Researcher: The target is a Big-1 domain-containing protein from a Planctomycetales bacterium, possibly just one domain of it. The site mixes strands with proline-rich loops, and hydrophobic side chains with polar ones. How does a small helical binder cover the greasy parts without stranding the polar groups?

The target sequence: MSRFLSTSLIVAISLLVGCSSTPDGQRPVAKTEVTVNYKGKPVEGATITFVASDDKHPAFGITDANGKAWITTYTPGDGAIVTAHMVSITKMQLDPKGNREVKDQEDPEYDPTAPPNMAPPKNMLPNKYQLVTTSGLKAEIKQIDKNEVTFDLDD

The starting minibinder, 68 residues long: SVRRRIFRIFYRIMEEKGGEFNPEVQEEFLRRMEEEGFSEEDLEIFIDMIPYMPYYSKYFDRYFRRRR

In silico complex, binder last:
């Protein structure tokens, strides 16, 4: 009777394949490429920020000459957290006046909270896209080989 | 202040790595913020500063140069 020995171990375990083995406190990410157009033209040098709806760790990318950016969260090029994100997009450039020092409080560009001798940059995209909370831009990132997200911005 | 702590981290990274705010710099920045125990509220402040970071890095020598 004891001959019926079933070492049927629960062996259905160990499909760790593709399971993210993230460092403590990190979320699963998926490769993400963003394309940014403004008035139908690609935007070079735009800064893209992703903030997950349930995690404050930002993701970041800067667009190339074709208006495309790979997103980074933890390790360069790893993508964005697999969830919904709020997104902001800006293109900060040197204002021509930004090559000069801002020397005193009567200068209209004076900002006591900014680093010394820094004039504020000019945003070349509509300011409505500057904050993730008010931009209206969103991305839903899925666990697939590559997420491709396009933002067509306008005035 | 949190902004001052953020600028200090930024300054150190720019001194060590040089020039451009890019994904490698951002990753290092966030790693140091985690090591220094920044909160989620502190991260919100950093998020609002990200749009300016490429500009700050471009003019680092002019505006953040180390002094005694």
């Amino acid at each position: 009777m004891s001959r019926f020995l079933s070492t049927s171990l629960i062996v259905a375990i160990s499909l760790l394949v593709g399971c993210s083995s993230t460092p403590d406190g990190q979320r699963p990410v998926a490769k993400t490429e963003v394309t940014v157009n403004y008035k139908g033209k690609p935007v070079e040098g735009a800064t893209i920020t992703f903030v997950a709806s349930d995690d404050k760790h930002p993701a970041f990318g800067i667009t190339d000459a074709n208006g495309k950016a790979w997103i980074t969260t933890y390790t360069p090029g790893d993508g964005a957290i697999v969830t919904a994100h709020m997104v902001s997009i800006t293109k900060m450039q040197l204002d021509p006046k930004g090559n000069r020092e801002v020397k005193d409080q009567e200068d209209p560009e004076y900002d006591p909270t900014a680093p010394p001798n820094m004039a504020p940059p000019k945003n070349m995209l509509p300011n409505k896209y500057q904050l993730v909370t008010t931009s209206g831009l969103k991305a839903e990132i899925k666990q697939i080989d590559k997420n491709e997200v396009t933002f067509d911005l306008d005035d | 202040s949190v902004r001052r702590r953020i600028f200090r981290i930024f300054y150190r990274i720019m001194e060590e790595k040089g020039g451009e705010f890019n994904p490698e710099v951002q990753e290092e920045f966030l790693r140091r913020m985690e090591e220094e125990g920044f909160s989620e509220e502190d991260l919100e402040i950093f998020i609002d500063m990200i749009p300016y970071m490429p500009y700050y890095s471009k003019y680092f020598d002019r505006y953040f140069r180390r002094r005694r």

Modeller: Every structure and binding effect here is computed, not measured, and may be mistaken. Initially, the binder's second helix lies against target Pro58, Phe60 and Tyr74. Its third runs from target Lys56 past Met92 to Met118 and Pro121.

Researcher: What does L30M with D48E do?

Modeller: The pair is expected to help and becomes the running best. In the second helix, Met30 keeps leucine's contacts with target His57 and Pro58. In the third, Glu48 rests against target Leu131, which aspartate only grazes, plausibly because it is a carbon longer. Contacts also appear with target Ala114, Pro115 and Pro116. Neither edit can claim the gain alone.

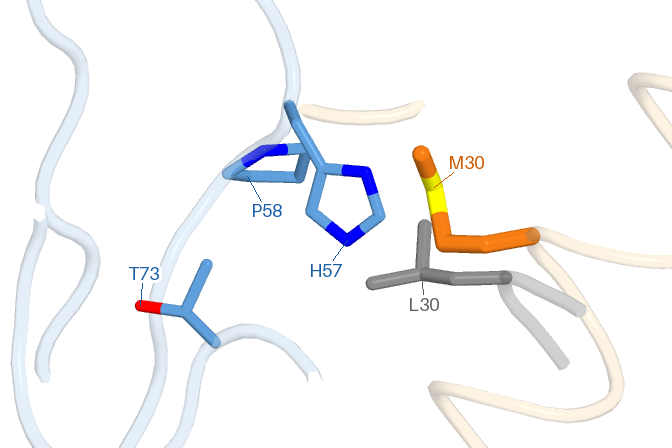
L30M beside target His57, Pro58 and Thr73, with the old side chain gray, the new one orange and target residues blue. The close-ups each come from a single predicted structure, whose polar contacts are dashed; the text goes by what most predictions agree on, which may be fewer bonds.

Researcher: And L43F with F64M?

Modeller: That mutant comes out far behind in the prediction. Both edits are in the third helix. Phe43 loosens leucine's contact with target Lys56, and Met64 leaves target Pro115, Pro116 and Met118. A flexible chain may replace a flat ring poorly against prolines.

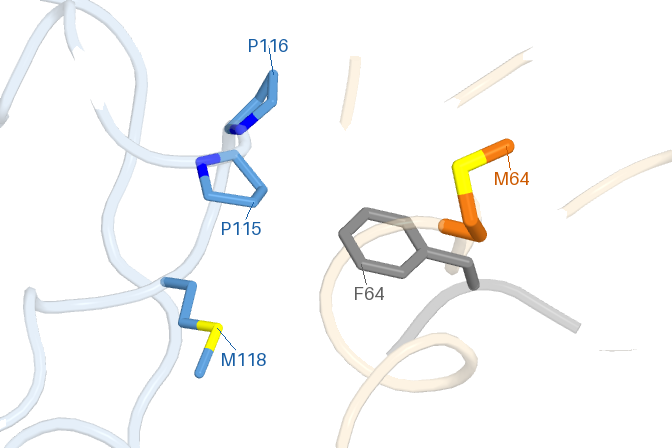
F64M with target Pro115, Pro116 and Met118.

Researcher: How about R3Q, Y59K and R67A?

Modeller: Together they are expected to hurt. Gln3, in the first helix, gives up target Thr113, and Ala67 cannot keep arginine's salt bridge to target Glu101. Lys59 still meets target Met118 and adds Asn117, which apparently does not compensate.

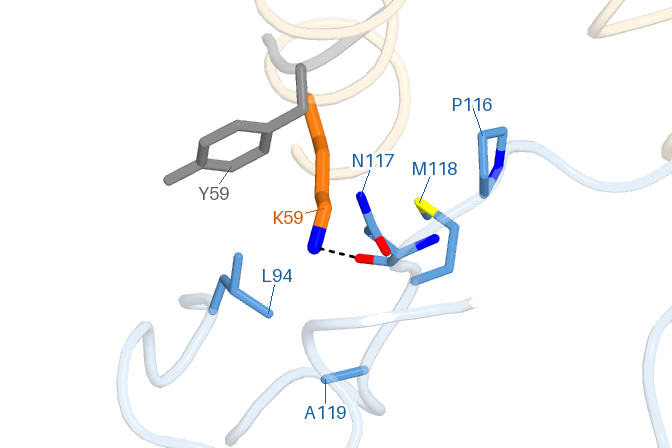
Y59K near target Pro116, Asn117 and Met118.

Researcher: Y11I, F21V and Y56I?

Modeller: The prediction puts them far behind, with no reliable placement of the binder. In the running best, Tyr56 lies against target Pro115 and Met118, Tyr11 grazes Pro115 and Pro116, and the binder's loop residue Phe21 grazes target Ile62. Swapping these rings for smaller branched chains may remove too much surface.

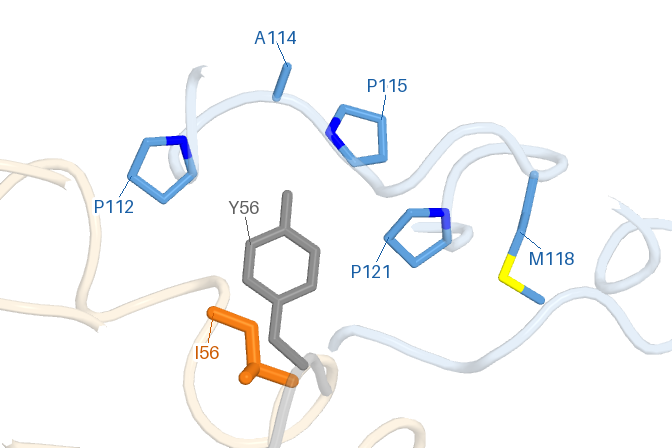
Y56I near target Pro115, Met118 and Pro121.

Researcher: What of P51W with F64R?

Modeller: They are expected to hurt badly, and the bound arrangement becomes uncertain. Binder Pro51 sits against target Thr90 and Met92, where tryptophan may not fit. Arg64 would bring charge to the hydrophobic patch that phenylalanine covers.

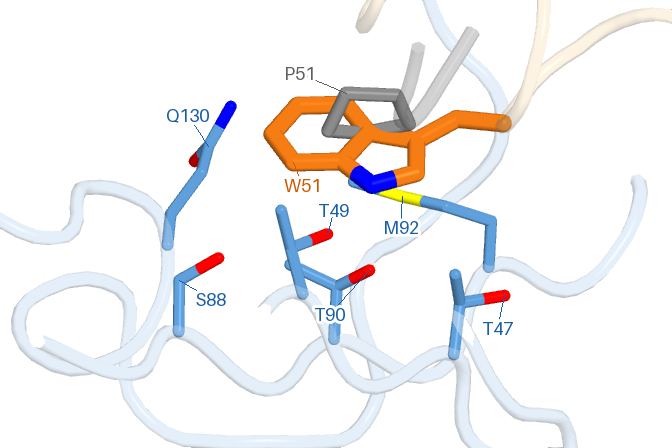
P51W near target Thr90, Met92 and Gln130.

Researcher: E27D and F64P?

Modeller: This mutant comes out far behind in the prediction. In the second helix, the shorter Asp27 trades target Tyr74 for Pro76. Pro64 loses the ring's hold on target Pro115, Pro116 and Met118, and may also distort its helix.

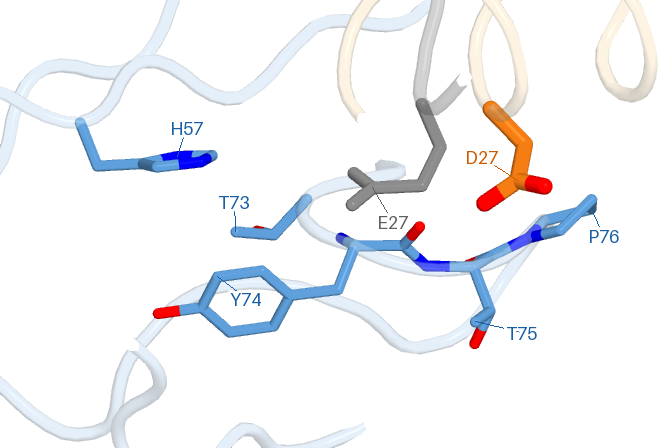
E27D near target His57, Tyr74 and Pro76.

Researcher: Take R3L, Y56V and F64Y.

Modeller: A large loss is predicted, with no trustworthy complex. The original residues meet target Thr113 and the Pro115 to Met118 stretch. Valine offers much less surface than Tyr56, so the modest hydroxyl added at binder position 64 need not be the cause.

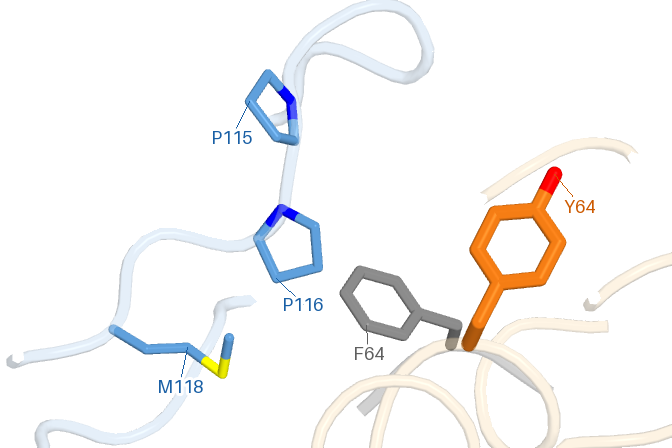
F64Y with target Pro115, Pro116 and Met118.

Researcher: What happens with I50Y and P51W?

Modeller: They are expected to hurt severely, leaving the binder's position unresolved. Binder Ile50 nestles against target Pro58 and Phe60, and Pro51 against Thr90 and Met92. Adjacent bulky rings could hold the third helix off this surface.

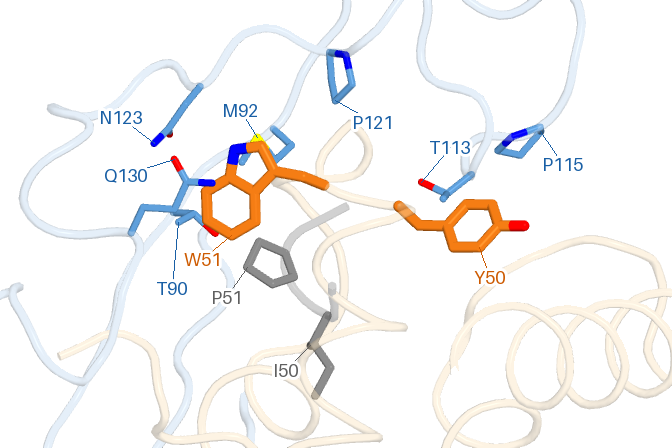
I50Y and P51W laid onto the earlier design's pose, near target Thr90, Met92 and Pro121.

Researcher: F7L, Y52N and F64W?

Modeller: These land far behind in the prediction, without a dependable complex. Binder Tyr52 touches target Met92 and Pro121 while hydrogen-bonding to Gln130, a span asparagine probably cannot manage. Binder Phe7 and Phe64 both meet target Pro115, so resizing them could also matter.

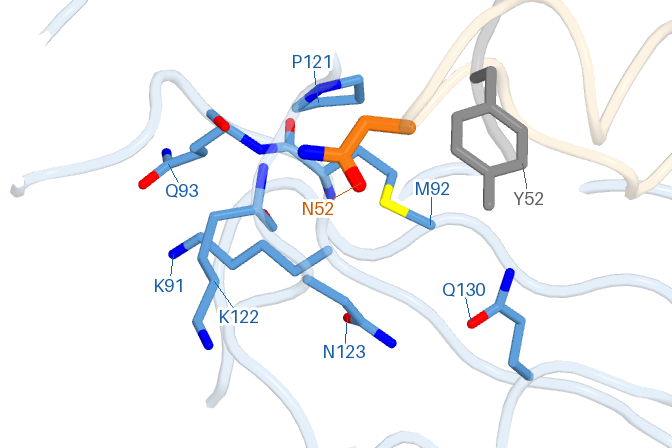
Y52N laid onto the earlier design's pose, near target Met92, Pro121 and Gln130.

Researcher: And P23A, P54V and F60L?

Modeller: This mutant comes out ahead in the prediction and becomes the running best. The binder settles differently, with Ala23 meeting target Pro76 where proline met Thr72. Val54 reaches target Ile62, whereas its proline only grazed Thr47, and binder Leu60 newly brushes target Met118. Binder Gln26 gains a hydrogen bond to the target's Thr73 backbone, though some contacts with target Ala114, Pro115 and Met118 disappear. Replacing prolines may let the helices reseat, but the edits are not separated.

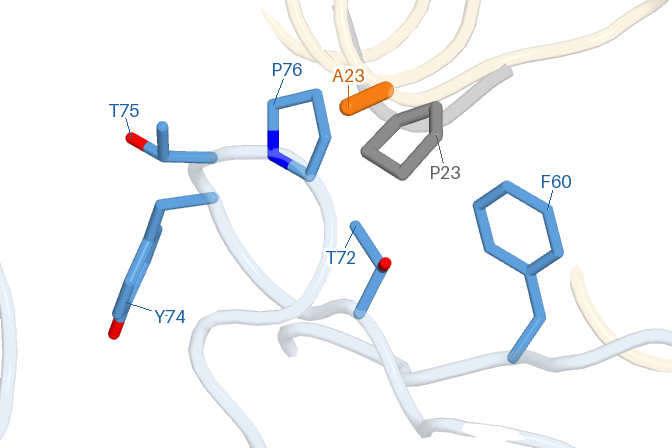
P23A near target Thr72 and Pro76, with the old binder laid onto the new pose.

Researcher: What about F21V with Y55F?

Modeller: The pair is expected to hurt. Val21 still touches target Phe60, and Phe55, in the third helix, retains target Met92, Gln93, Leu94 and Pro121. With the partners unchanged, the contacts do not explain the drop.

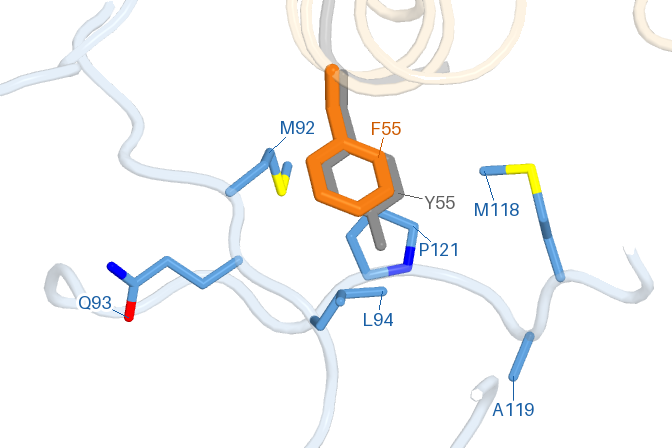
Y55F with target Met92, Gln93, Leu94 and Pro121.

Researcher: Q26H, M30L and I50L?

Modeller: They come out about level in the prediction, so the running best stays. The binder moves, and His26 lies against target Pro58 and Phe60 without glutamine's hydrogen bonds to the Pro58 and Thr73 backbones. Leu30 keeps methionine's partners, while Leu50 exchanges target Pro58 for Thr47 and Phe60. New packing may offset the lost bonds.

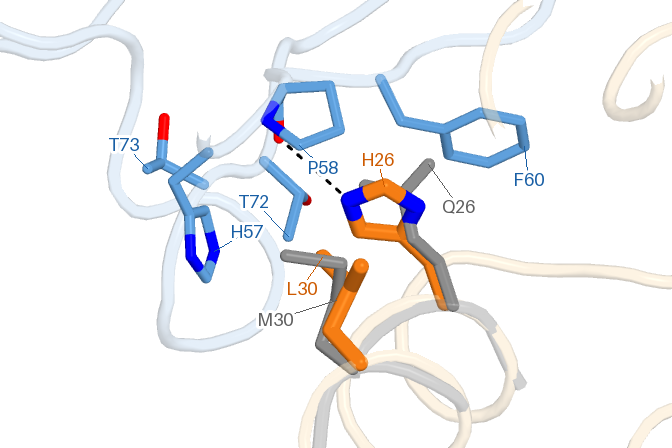
Q26H and M30L near target His57, Pro58, Phe60 and Thr73, with the old binder laid onto the new pose.

Researcher: E48L and R62I?

Modeller: These come out behind in the prediction. Leu48 touches target Leu131 just as glutamate does, and binder position 62 makes no lasting contact either way. The contacts offer no explanation, though both edits put hydrophobic groups where water may favor charges.

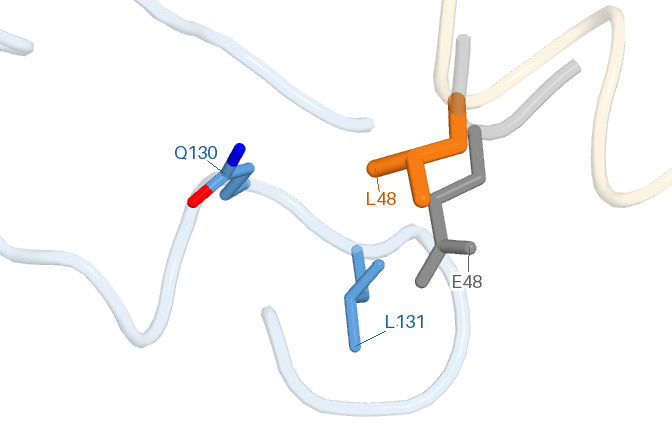
E48L beside target Gln130 and Leu131.

Researcher: How does M30L with M53N fare?

Modeller: It is expected to help, and is carried forward as the running best. The restored Leu30 keeps target His57 but releases Pro58, which binder Phe46 now meets, and binder Leu43 leaves target Lys56. Neither methionine nor asparagine at position 53, in the third helix, holds onto the target. The contacts leave the gain unexplained.

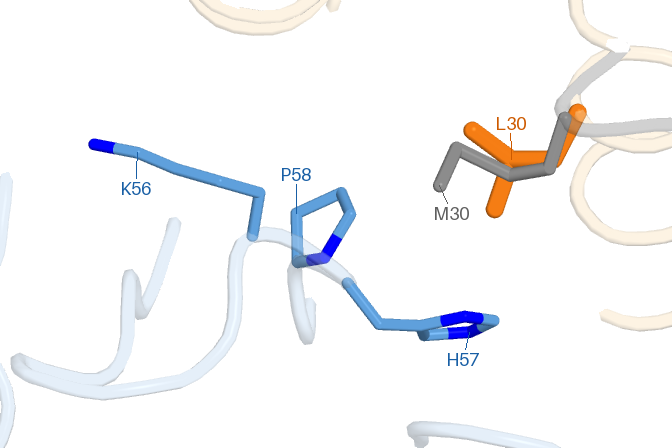
M30L near target Lys56, His57 and Pro58.

Researcher: F21W and E27Y?

Modeller: The prediction leaves them far behind. Trp21 keeps target Phe60, but Tyr27 loses glutamate's hydrogen bond to target His57 and its contact with Tyr74. Binder Gln26 also loses its bond to the target's Thr73 backbone. Extra bulk may disrupt this polar network.

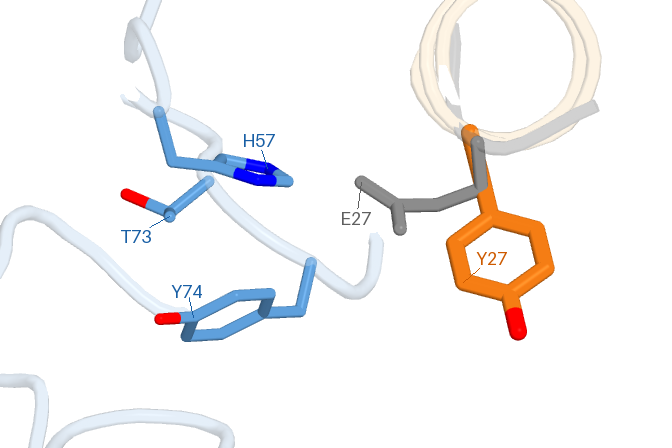
E27Y near target His57, Thr73 and Tyr74.

Researcher: N22W with Y56R?

Modeller: They are expected to hurt greatly, and no credible docking emerges. The binder's loop residue Asn22 only skims target Phe60, but Tyr56 rests on Met118 and Pro121. Arginine may suit that nonpolar surface poorly, and tryptophan could crowd the loop.

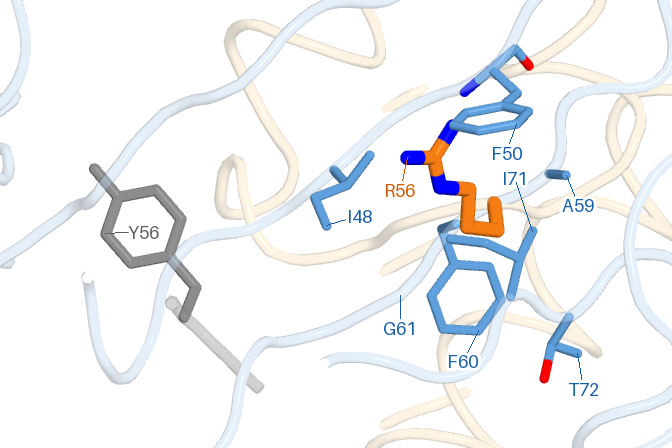
Y56R laid onto the earlier design's pose, with target Phe60, Ile71 and Thr72 among the residues drawn.

Researcher: Q26L, E48D and L60F?

Modeller: This mutant falls far behind in the prediction, its placement uncertain. Leucine's side chain cannot make Gln26's hydrogen bonds to the target backbone, and aspartate may fall short of target Leu131. Binder Leu60 has no consistent target partner to lose. Since the His26 mutant loses those bonds yet stays level, their loss may not be the whole explanation.

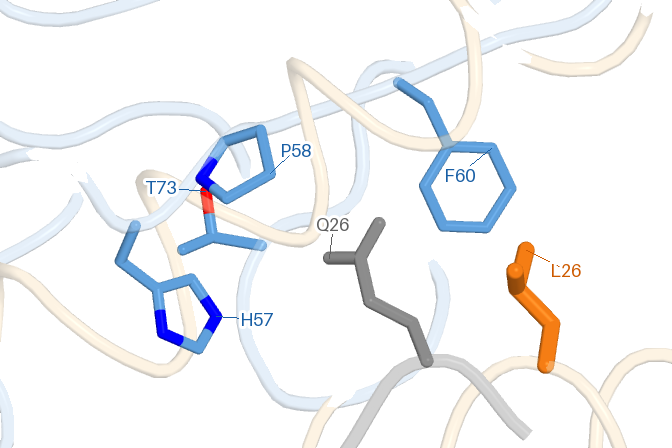
Q26L laid onto the earlier design's pose, near target Pro58, Phe60 and Thr73.

Researcher: And P51L with V54Y?

Modeller: They are expected to hurt heavily, with no convincing bound structure. Binder Pro51 fits against target Thr47, Thr90 and Met92, and Val54 against Ile62. Larger side chains probably overfill this close approach to the strands.

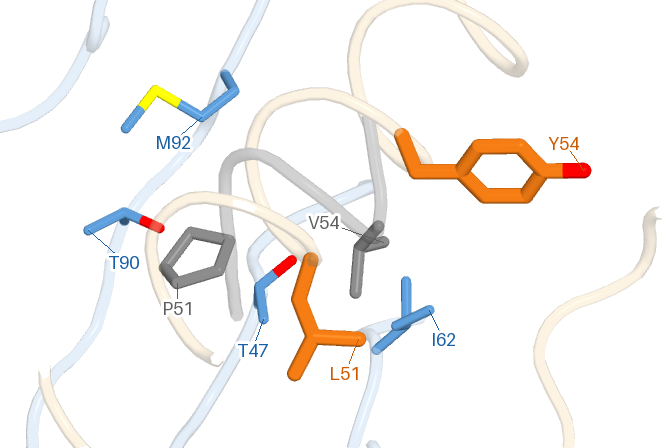
P51L and V54Y laid onto the earlier design's pose, near target Thr47, Ile62, Thr90 and Met92.

Researcher: Which design is best overall?

Modeller: The one carrying P23A, D48E, M53N, P54V and F60L, with Leu30 restored. It comes out far ahead of the start in the prediction, with a confidently modelled interface.

Its sequence: SVRRRIFRIFYRIMEEKGGEFNAEVQEEFLRRMEEEGFSEEDLEIFIEMIPYNVYYSKYLDRYFRRRR

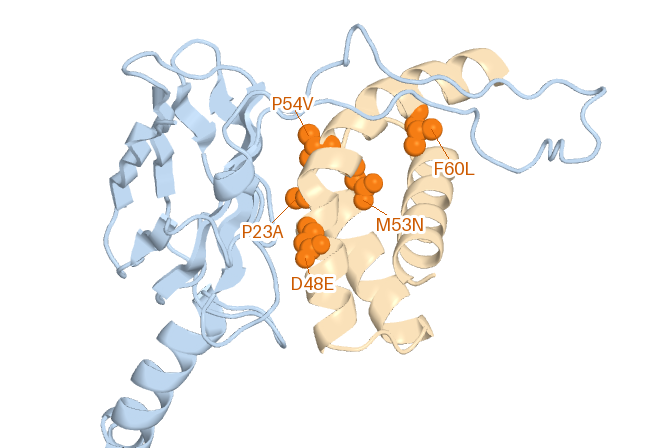
The final complex, with the target pale blue, the binder pale orange and side chains that differ from the start as orange spheres.

Researcher: So what does this target want from a binder?

Modeller: The predictions favor aromatic rings along its proline-rich loop: binder Phe7 and Tyr11 at target Pro115, and Tyr52, Tyr55, Tyr56 and Tyr59 across target Met92, Pro116, Met118 and Pro121. They favor compact nonpolar residues against the strands and Pro58, namely binder Ile47, Ile50, Pro51 and Val54, with Phe21 on target Phe60. Polar groups need matching partners: binder Gln26 with the target backbone, Glu27 with His57, Glu44 with Lys56 and Tyr52 with Gln130. Binder Glu48 supplies the reach to target Leu131.

Because the edits come in groups, individual preferences remain inferences. The predictions argue against bulk at binder positions 27 and 51, and against shrinking or charging Tyr56. Every mutant replacing binder Phe64 also falls far behind, although that ring is not among the final design's contacts.